A tryptophan in a loop is the most distinctive residue of this site on a YdhG-like domain-containing protein from Alphaproteobacteria. Around it, strands and other loops offer a mix of arginines, histidines and small nonpolar residues.

The target sequence is: MAVAEKLSAVDAYLDGLEHRRKAEIETLRRLILAAVPDLVETIKWNAPSFGPGEDDRITMRLHPGDRLQLILHRGAKAGADDFFRFEDPDRLLSWAAPDRGVVTFRDEQDLAAKSAALGEVLRRWVACTTR

The starting design, a helical minibinder of 93 residues, is: MTLEEGKRRLAEVGLSFEKYEAIVRDLRGSAYYQFAAARAKAINDPDELLEHLDTYTFFDFDWAAEAHGLTDDDAVNEAFVVFVRLVVYERFN

A model of the two together, with the target as the first chain:
């Protein structure tokens, strides 16, 4: 039988996930991978996490409750960089630090409203933080 | 949440208070945590402080926990809940 049985860690995680906003989480996963097709996805910190290979740049936060957020960061080993600058004309990000942003999706309508700008923001974030 | 309640909850997930304190010590030395803590000084409402700490310190707490070998998701989540509630309790009591 030539049926490939390949479940990524993210596939397995989502398969078992009990979350009221699971359909939105799956939509967000697709948006991320579509925006930056070369991203590697894994599970870190009890959530899907995405990066260019060796360390992550985009990590979901799904817990506790109905939370749905993206954390845009420079990886686990990066120290804060006060000189980091990132243009966010649509104001998708709230800033934990100059080089760490949080996108919050309050509900399904908010996710839909932010989707058009999100892909470009994610593309630029990965480009700016992996060079 | 009192300190004694916090210790009991940590023990229920198998986390010693000494290891919890080491994680929190590393967290407090983090520049990212210090940015969030500085902003927290202006917050005078317990629920607002709770939401602020929950939003802006979880990621760094999780990373500090992993650096100390704490990788069980339930234990990490519980330890973080204890941390945030103790900070809020100490500030307003």
């Amino acid at each position: 039988m030539a049926v490939a049985e390949k479940l990524s860690a993210v596939d397995a995680y989502l398969d078992g996930l009990e979350h009221r906003r699971k359909a939105e989480i799956e939509t967000l996963r697709r948006l991320i991978l579509a925006a930056v097709p070369d991203l590697v996805e894994t599970i870190k910190w009890n959530a899907p996490s995405f990066g260019p290979g060796e360390d992550d740049r985009i990590t979901m936060r799904l817990h506790p409750g109905d939370r749905l957020q993206l954390i845009l960061h420079r990886g686990a080993k990066a120290g804060a960089d006060d000189f980091f600058r990132f243009e966010d004309p649509d104001r998708l990000l709230s800033w934990a630090a100059p080089d760490r942003g949080v996108v919050t999706f309050r509900d399904e309508q908010d996710l839909a409203a932010k989707s058009a700008a999100l892909g470009e923001v994610l593309r630029r974030w990965v480009a700016c933080t992996t060079r | 949440m009192t300190l004694e309640e916090g210790k009991r909850r940590l023990a229920e997930v198998g986390l010693s208070f000494e290891k919890y304190e080491a994680i929190v010590r590393d967290l407090r030395g983090s520049a990212y945590y210090q940015f969030a803590a500085a902003r927290a000084k202006a917050i005078n409402d317990p629920d607002e402080l709770l939401e602020h700490l929950d939003t802006y310190t979880f990621f760094d707490f999780d990373w500090a926990a992993e650096a100390h070998g704490l990788t069980d998701d339930d234990a990490v989540n519980e330890a973080f809940v204890v941390f945030v509630r103790l900070v809020v309790y100490e500030r307003f009591n």

All structures and binding outcomes here are computed predictions, with nothing measured at the bench.

Initially, the binder's helix 4 lies against that tryptophan, Trp45, and the target's strands. Helix 3 covers the region around target Ala97, and helix 5 reaches target Asn46. Every mutation is made in the binder, on the best design so far, called the template.

## Variant 1: D60T

With D60T in helix 4, predicted affinity increases greatly. Binder Asp60 forms a salt bridge with Arg100 on a target strand, whereas threonine makes a hydrogen bond to the same arginine. That swap alone hardly explains so large a gain, though a small neutral side chain may cost less to remove from water than a carboxylate. D60T is carried forward.

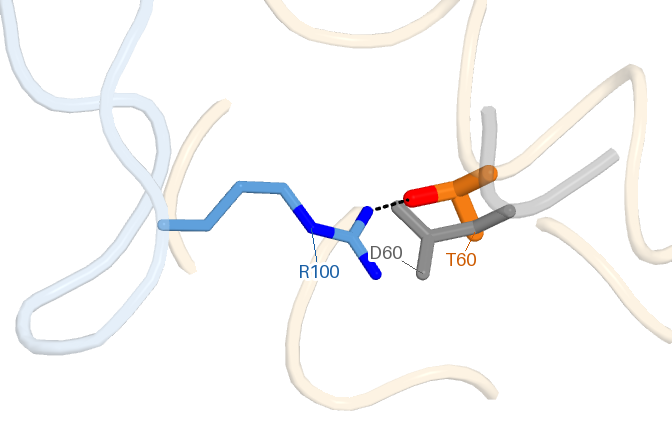
D60T beside target Arg100, with the old side chain in gray, the new one in orange and the target in blue. Each close-up shows one of several predicted models, with close polar atoms joined by dashes; a bond that most other predictions lack is treated as absent in the text.

## Variant 2: N77E

N77E, in helix 5, is predicted to improve binding. Binder Asn77 only grazes the target's Asn46, His63 and Pro64, while glutamate settles against Pro64. Its extra methylene probably gives it the reach to meet that loop. The mutation joins the template.

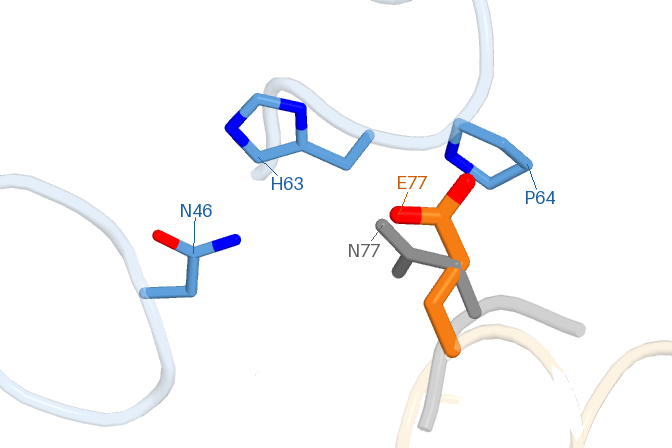
N77E with target Asn46, His63 and Pro64.

## Variant 3: D54Q

When D54Q is made in helix 4, the modelled interaction gets weaker. Binder Asp54 forms salt bridges with target Arg61 and Arg67. Glutamine keeps a backbone hydrogen bond to Arg61, hydrogen bonds to Arg67 and touches target Pro64, but carries no charge. Binder Glu51 picks up a salt bridge to Arg67, apparently without making up the loss, and the template is unchanged.

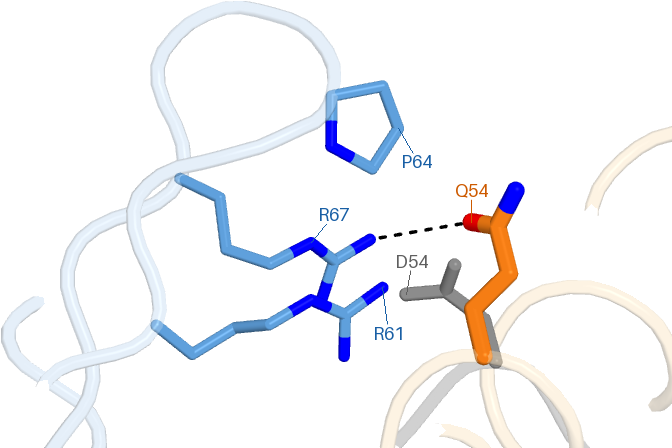
D54Q among target Arg61, Pro64 and Arg67.

## Variant 4: D54Q and D62A

Pairing D54Q with D62A is predicted to boost binding. Binder Gln54 again gives up both salt bridges and rests on target Pro64, while binder residue 62 lies against target Trp45 as either aspartate or alanine.

Since D54Q alone is predicted to be harmful on the same template, D62A makes the difference here. A methyl group is plausibly a better neighbour for an indole ring than a water-seeking carboxylate. Both mutations are carried forward.

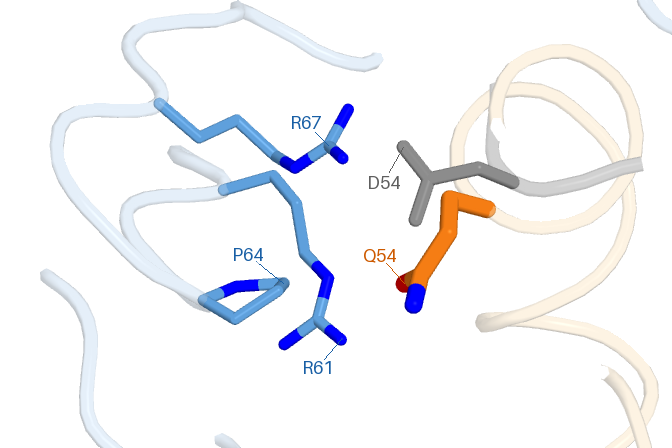
The D54Q half of the pair, with target Arg61, Pro64 and Arg67.

## Variant 5: Y56N and W63Y

Y56N and W63Y, both in helix 4, leave predicted affinity about the same. Binder Tyr56 hydrogen bonds to target Ser94 and covers Trp95, Ala96 and Val102; asparagine retains only Ala96. Binder Tyr63 reaches fewer residues than tryptophan, but still meets target Trp45 and Ala76 and adds a hydrogen bond to the latter's backbone. Some of the original contact area therefore seems dispensable. Neither mutation is kept.

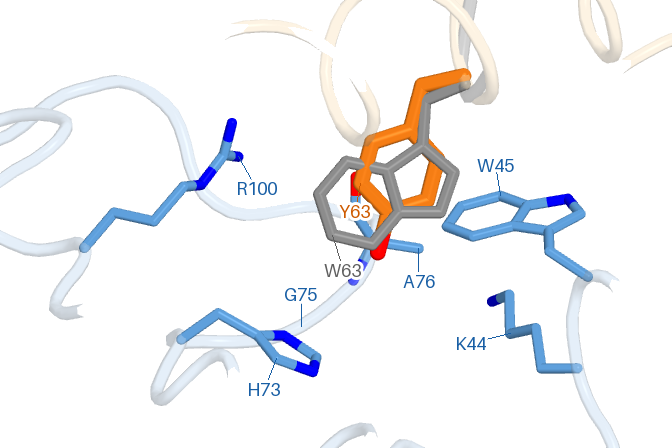
W63Y with target Trp45, His73, Gly75, Ala76 and Arg100.

## Variant 6: A31S

A31S, in helix 3, is predicted to be harmless but no help. Alanine and serine both merely brush target Ala80, so the added hydroxyl appears to have little to work with at this edge of the interface. The template keeps Ala31.

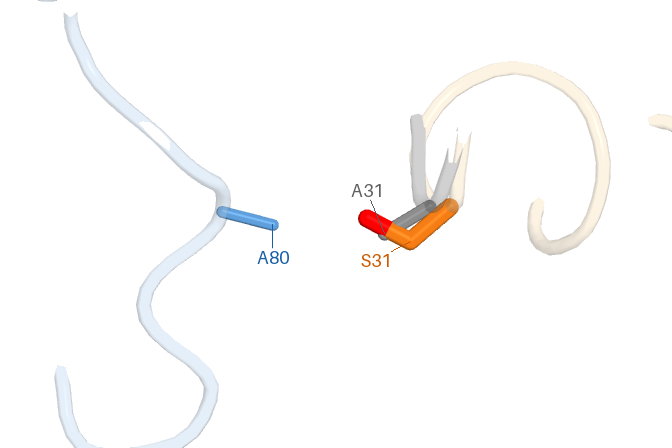
A31S next to target Ala80.

## Variant 7: F58Y

After F58Y in helix 4, the modelled interaction is about as strong as before. Binder Phe58 sits against target Trp45 and Arg61. Tyrosine stays on Arg61 and hydrogen bonds to the Trp45 backbone, while binder Asp73 loses its own bond to that backbone. One hydrogen bond may simply replace another, and Phe58 stays.

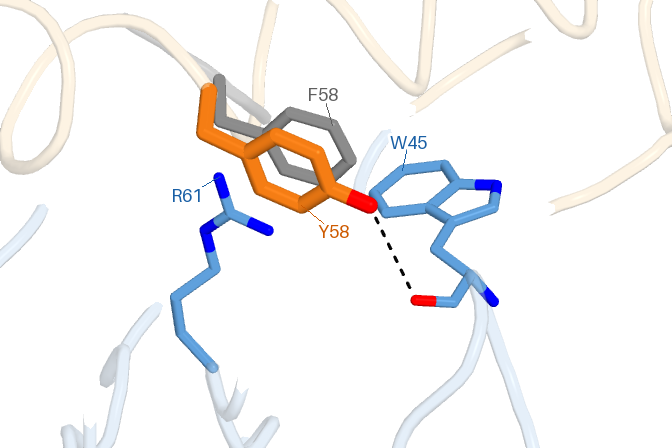
F58Y with target Trp45 and Arg61.

## Variant 8: A31V and D73Q

Together, A31V and D73Q are predicted to impair binding. Binder Val31 makes fuller contact with target Ala80 than alanine does. In helix 5, however, Gln73 lacks the hydrogen bonds that Asp73 makes to the backbone of target Trp45 and Asn46, and binder Glu66 loses its salt bridge to target Lys44. These polar losses are the likelier cause, although neither mutation is tested alone. The pair is dropped.

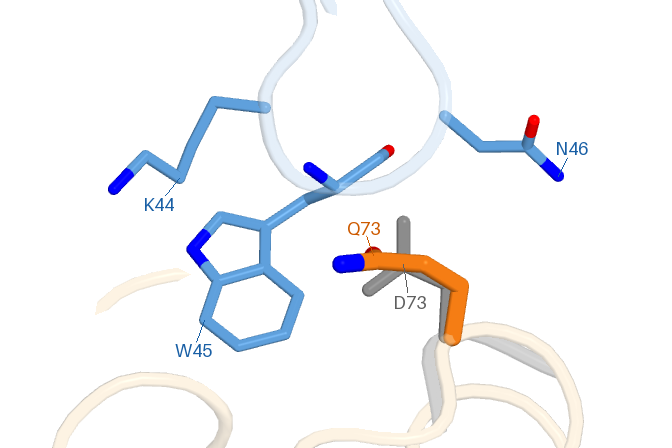
D73Q beside target Lys44, Trp45 and Asn46.

## Variant 9: Y32L

With Y32L in helix 3, predicted affinity decreases sharply. Binder Tyr32 nestles among target Ala80, Ala97, Asp99 and Arg100 and hydrogen bonds to Asp99. Leucine, shorter and without a hydroxyl, only skims this region. The site probably needs the ring's reach, its polar tip or both, and the template retains Tyr32.

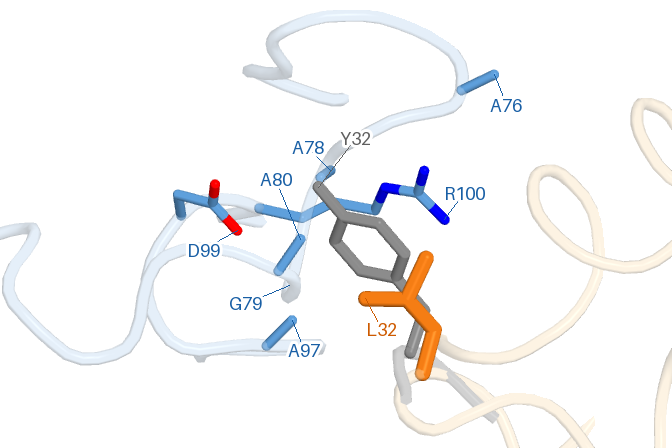
Y32L among target Ala80, Ala97, Asp99 and Arg100.

## Variant 10: Y32L and E66A

Combining Y32L with E66A is predicted to diminish binding greatly. Binder Leu32 now leans on target Ala78 and Gly79 but recovers none of the tyrosine's contacts. In helix 4, Ala66 gives up the salt bridge to target Lys44. Y32L already causes a large predicted loss alone, so the cost of E66A cannot be read from this pair. Both are left behind.

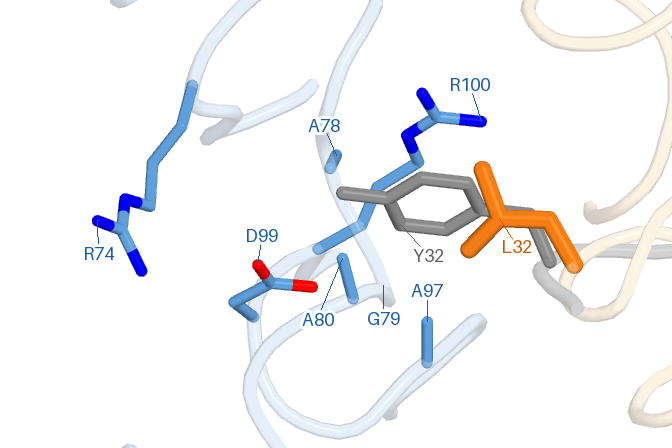
Y32L with target Ala78, Gly79, Asp99 and Arg100.

## Variant 11: T60W and W63D

T60W and W63D, in helix 4, make the modelled interaction much weaker. Binder Trp60 trades threonine's hydrogen bond to target Arg100 for packing against Ala97 and Arg100, and binder Tyr32 loses its hold on target Asp99 and Arg100. Binder Asp63 abandons the tryptophan's broad contact with target Trp45, His73, Gly75 and Ala76. Crowding at 60 and a charge replacing the ring at 63 could both contribute. The template stands.

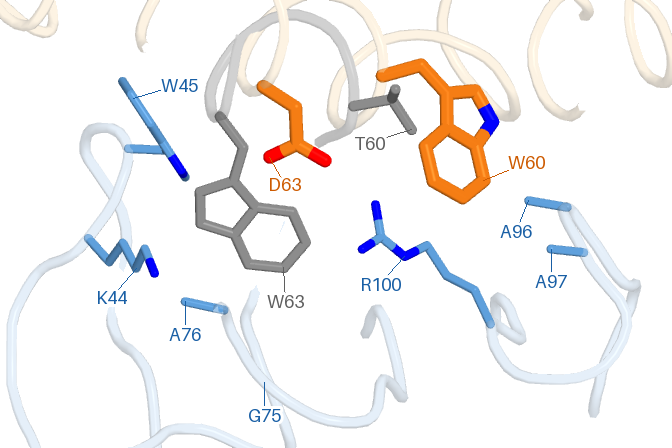
T60W and W63D with target Trp45, Gly75, Ala76, Ala97 and Arg100.

## Variant 12: D73H and D74Q

The helix 5 pair D73H and D74Q is predicted to be very harmful. Binder His73 touches target Asn46 but lacks aspartate's hydrogen bonds to the loop backbone. Binder Asp74 also hydrogen bonds to Asn46, whereas glutamine finds no lasting partner. Along with variant 8, this suggests that short hydrogen bond acceptors suit this loop, though the blame cannot be divided. Neither mutation is adopted.

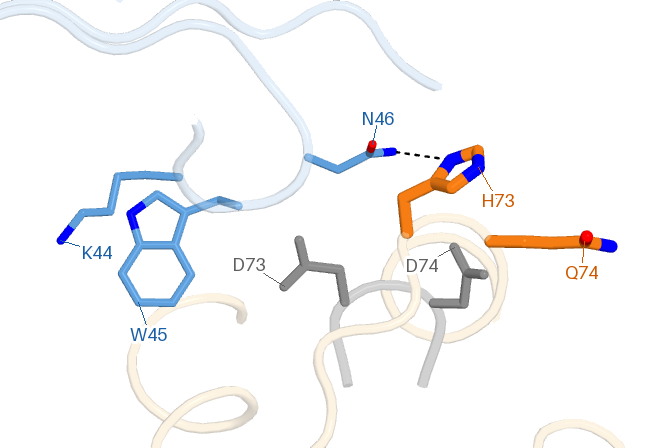
D73H and D74Q beside target Lys44, Trp45 and Asn46.

## Variant 13: T55V

T55V, in helix 4, has little effect on predicted affinity. Valine has nearly the shape of threonine and preserves the contact with target Val102, but cannot hydrogen bond to target Gln69. That bond may be worth little, or a new one between binder Gln54 and target Arg67 may offset it. Thr55 remains in the template.

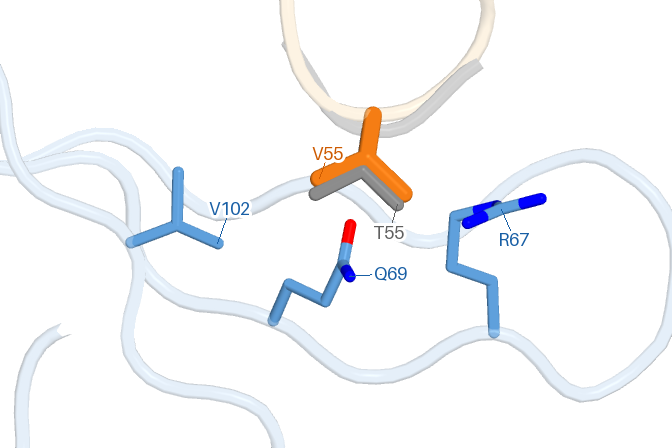
T55V with target Arg67, Gln69 and Val102.

## Variant 14: F35Y and Y56F

F35Y in helix 3 and Y56F in helix 4 are together predicted to be neutral. Binder Tyr35 stays on target Ala97 and Pro98 and gains a hydrogen bond to Asp82. Binder Phe56 keeps the tyrosine's packing but loses its bond to target Ser94. Either the effects cancel or neither hydroxyl matters much, and the template is left alone.

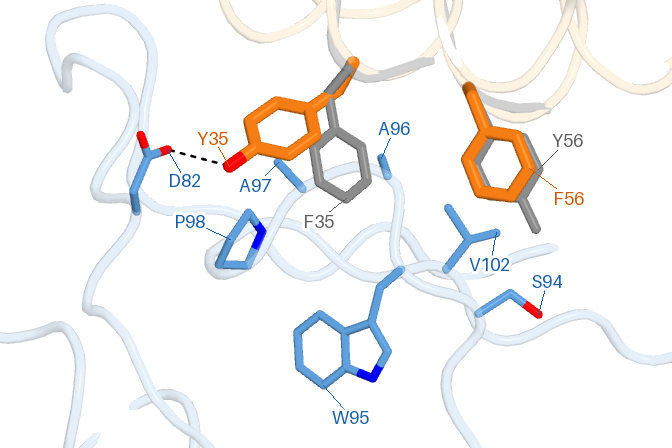
F35Y and Y56F with target Asp82, Ser94, Ala97, Pro98 and Val102.

## Variant 15: F58Q and E66Y

F58Q with E66Y, both in helix 4, is predicted to impair binding severely. Binder Gln58 keeps target Arg61 and hydrogen bonds to the His63 backbone, but leaves Trp45. Binder Tyr66 forfeits the salt bridge to target Lys44 and scarcely reaches Trp45. Binder Asp73 and Asp74 also lose hydrogen bonds to that loop, so the pair seems to loosen the whole grip around the tryptophan. It is not kept.

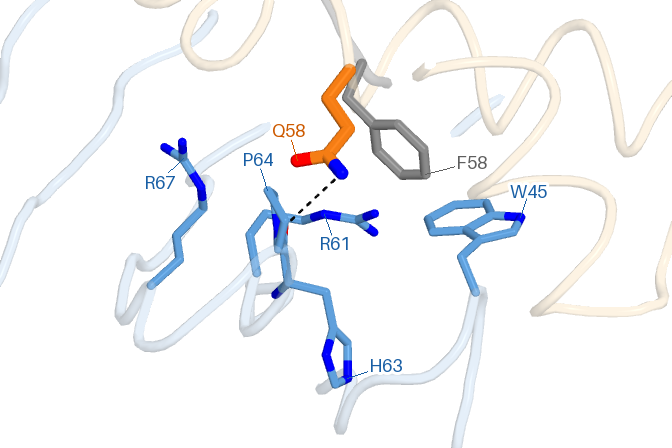
F58Q with target Trp45, Arg61 and His63.

## Variant 16: F59L and V81E

With F59L in helix 4 and V81E in helix 5, predicted affinity increases. Binder Leu59 preserves phenylalanine's contacts with target Trp45, Ile71 and His73, exchanging target Thr59 for Arg100. Binder Glu81 reaches target Pro64, where valine has no consistent contact. Binder Val76 also meets Trp45, and binder Glu77 trades a salt bridge with target Arg61 for a hydrogen bond to Asn46. Helix 5 may be better seated, but neither mutation can be credited alone. Both enter the template.

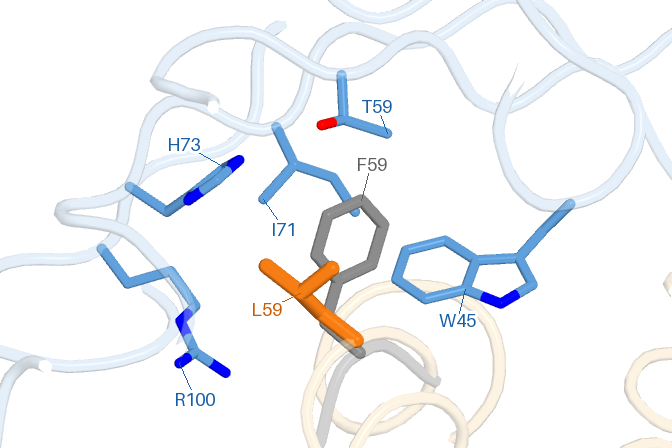
F59L among target Trp45, Thr59, Ile71, His73 and Arg100.

## What this target wants

Variant 16 is the best design overall. It carries D54Q, F59L, D60T, D62A, N77E and V81E, and its predicted binding is far stronger than that of the starting design, with a confidently modelled interface.

Its sequence is: MTLEEGKRRLAEVGLSFEKYEAIVRDLRGSAYYQFAAARAKAINDPDELLEHLQTYTFLTFAWAAEAHGLTDDDAVEEAFEVFVRLVVYERFN

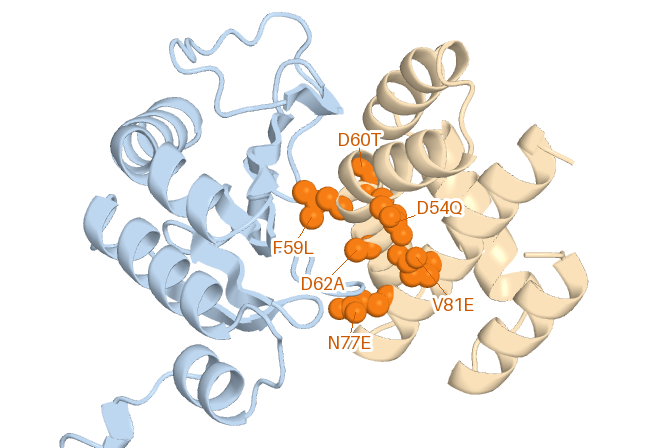
The whole final complex, with the target in pale blue, the binder in pale orange and side chains that differ from the start as orange spheres.

The predictions favor surrounding target Trp45 with largely nonpolar binder side chains: aromatic rings at 58 and 63, leucine or phenylalanine at 59, and alanine at 62. The rest of that loop appears to want polar partners, with binder Asp73 on its backbone, Asp74 on target Asn46 and possibly Glu66 opposite target Lys44.

Near target Asp99 and Arg100, the models prefer a binder tyrosine at 32 and a small, neutral threonine at 60. Toward target Pro64 they favor glutamate at 77, and perhaps at 81. Binder positions 31, 35, 55 and 56 look more forgiving, at least for the substitutions that leave predicted affinity unchanged.

The predictions argue against leucine at 32 and aspartate at 60 or 62, even where that aspartate makes a salt bridge. Less certainly, because the evidence comes from paired mutations, they also discourage bulk at 60, removing the rings at 58 or 63, and replacing the short carboxylates at 73 and 74.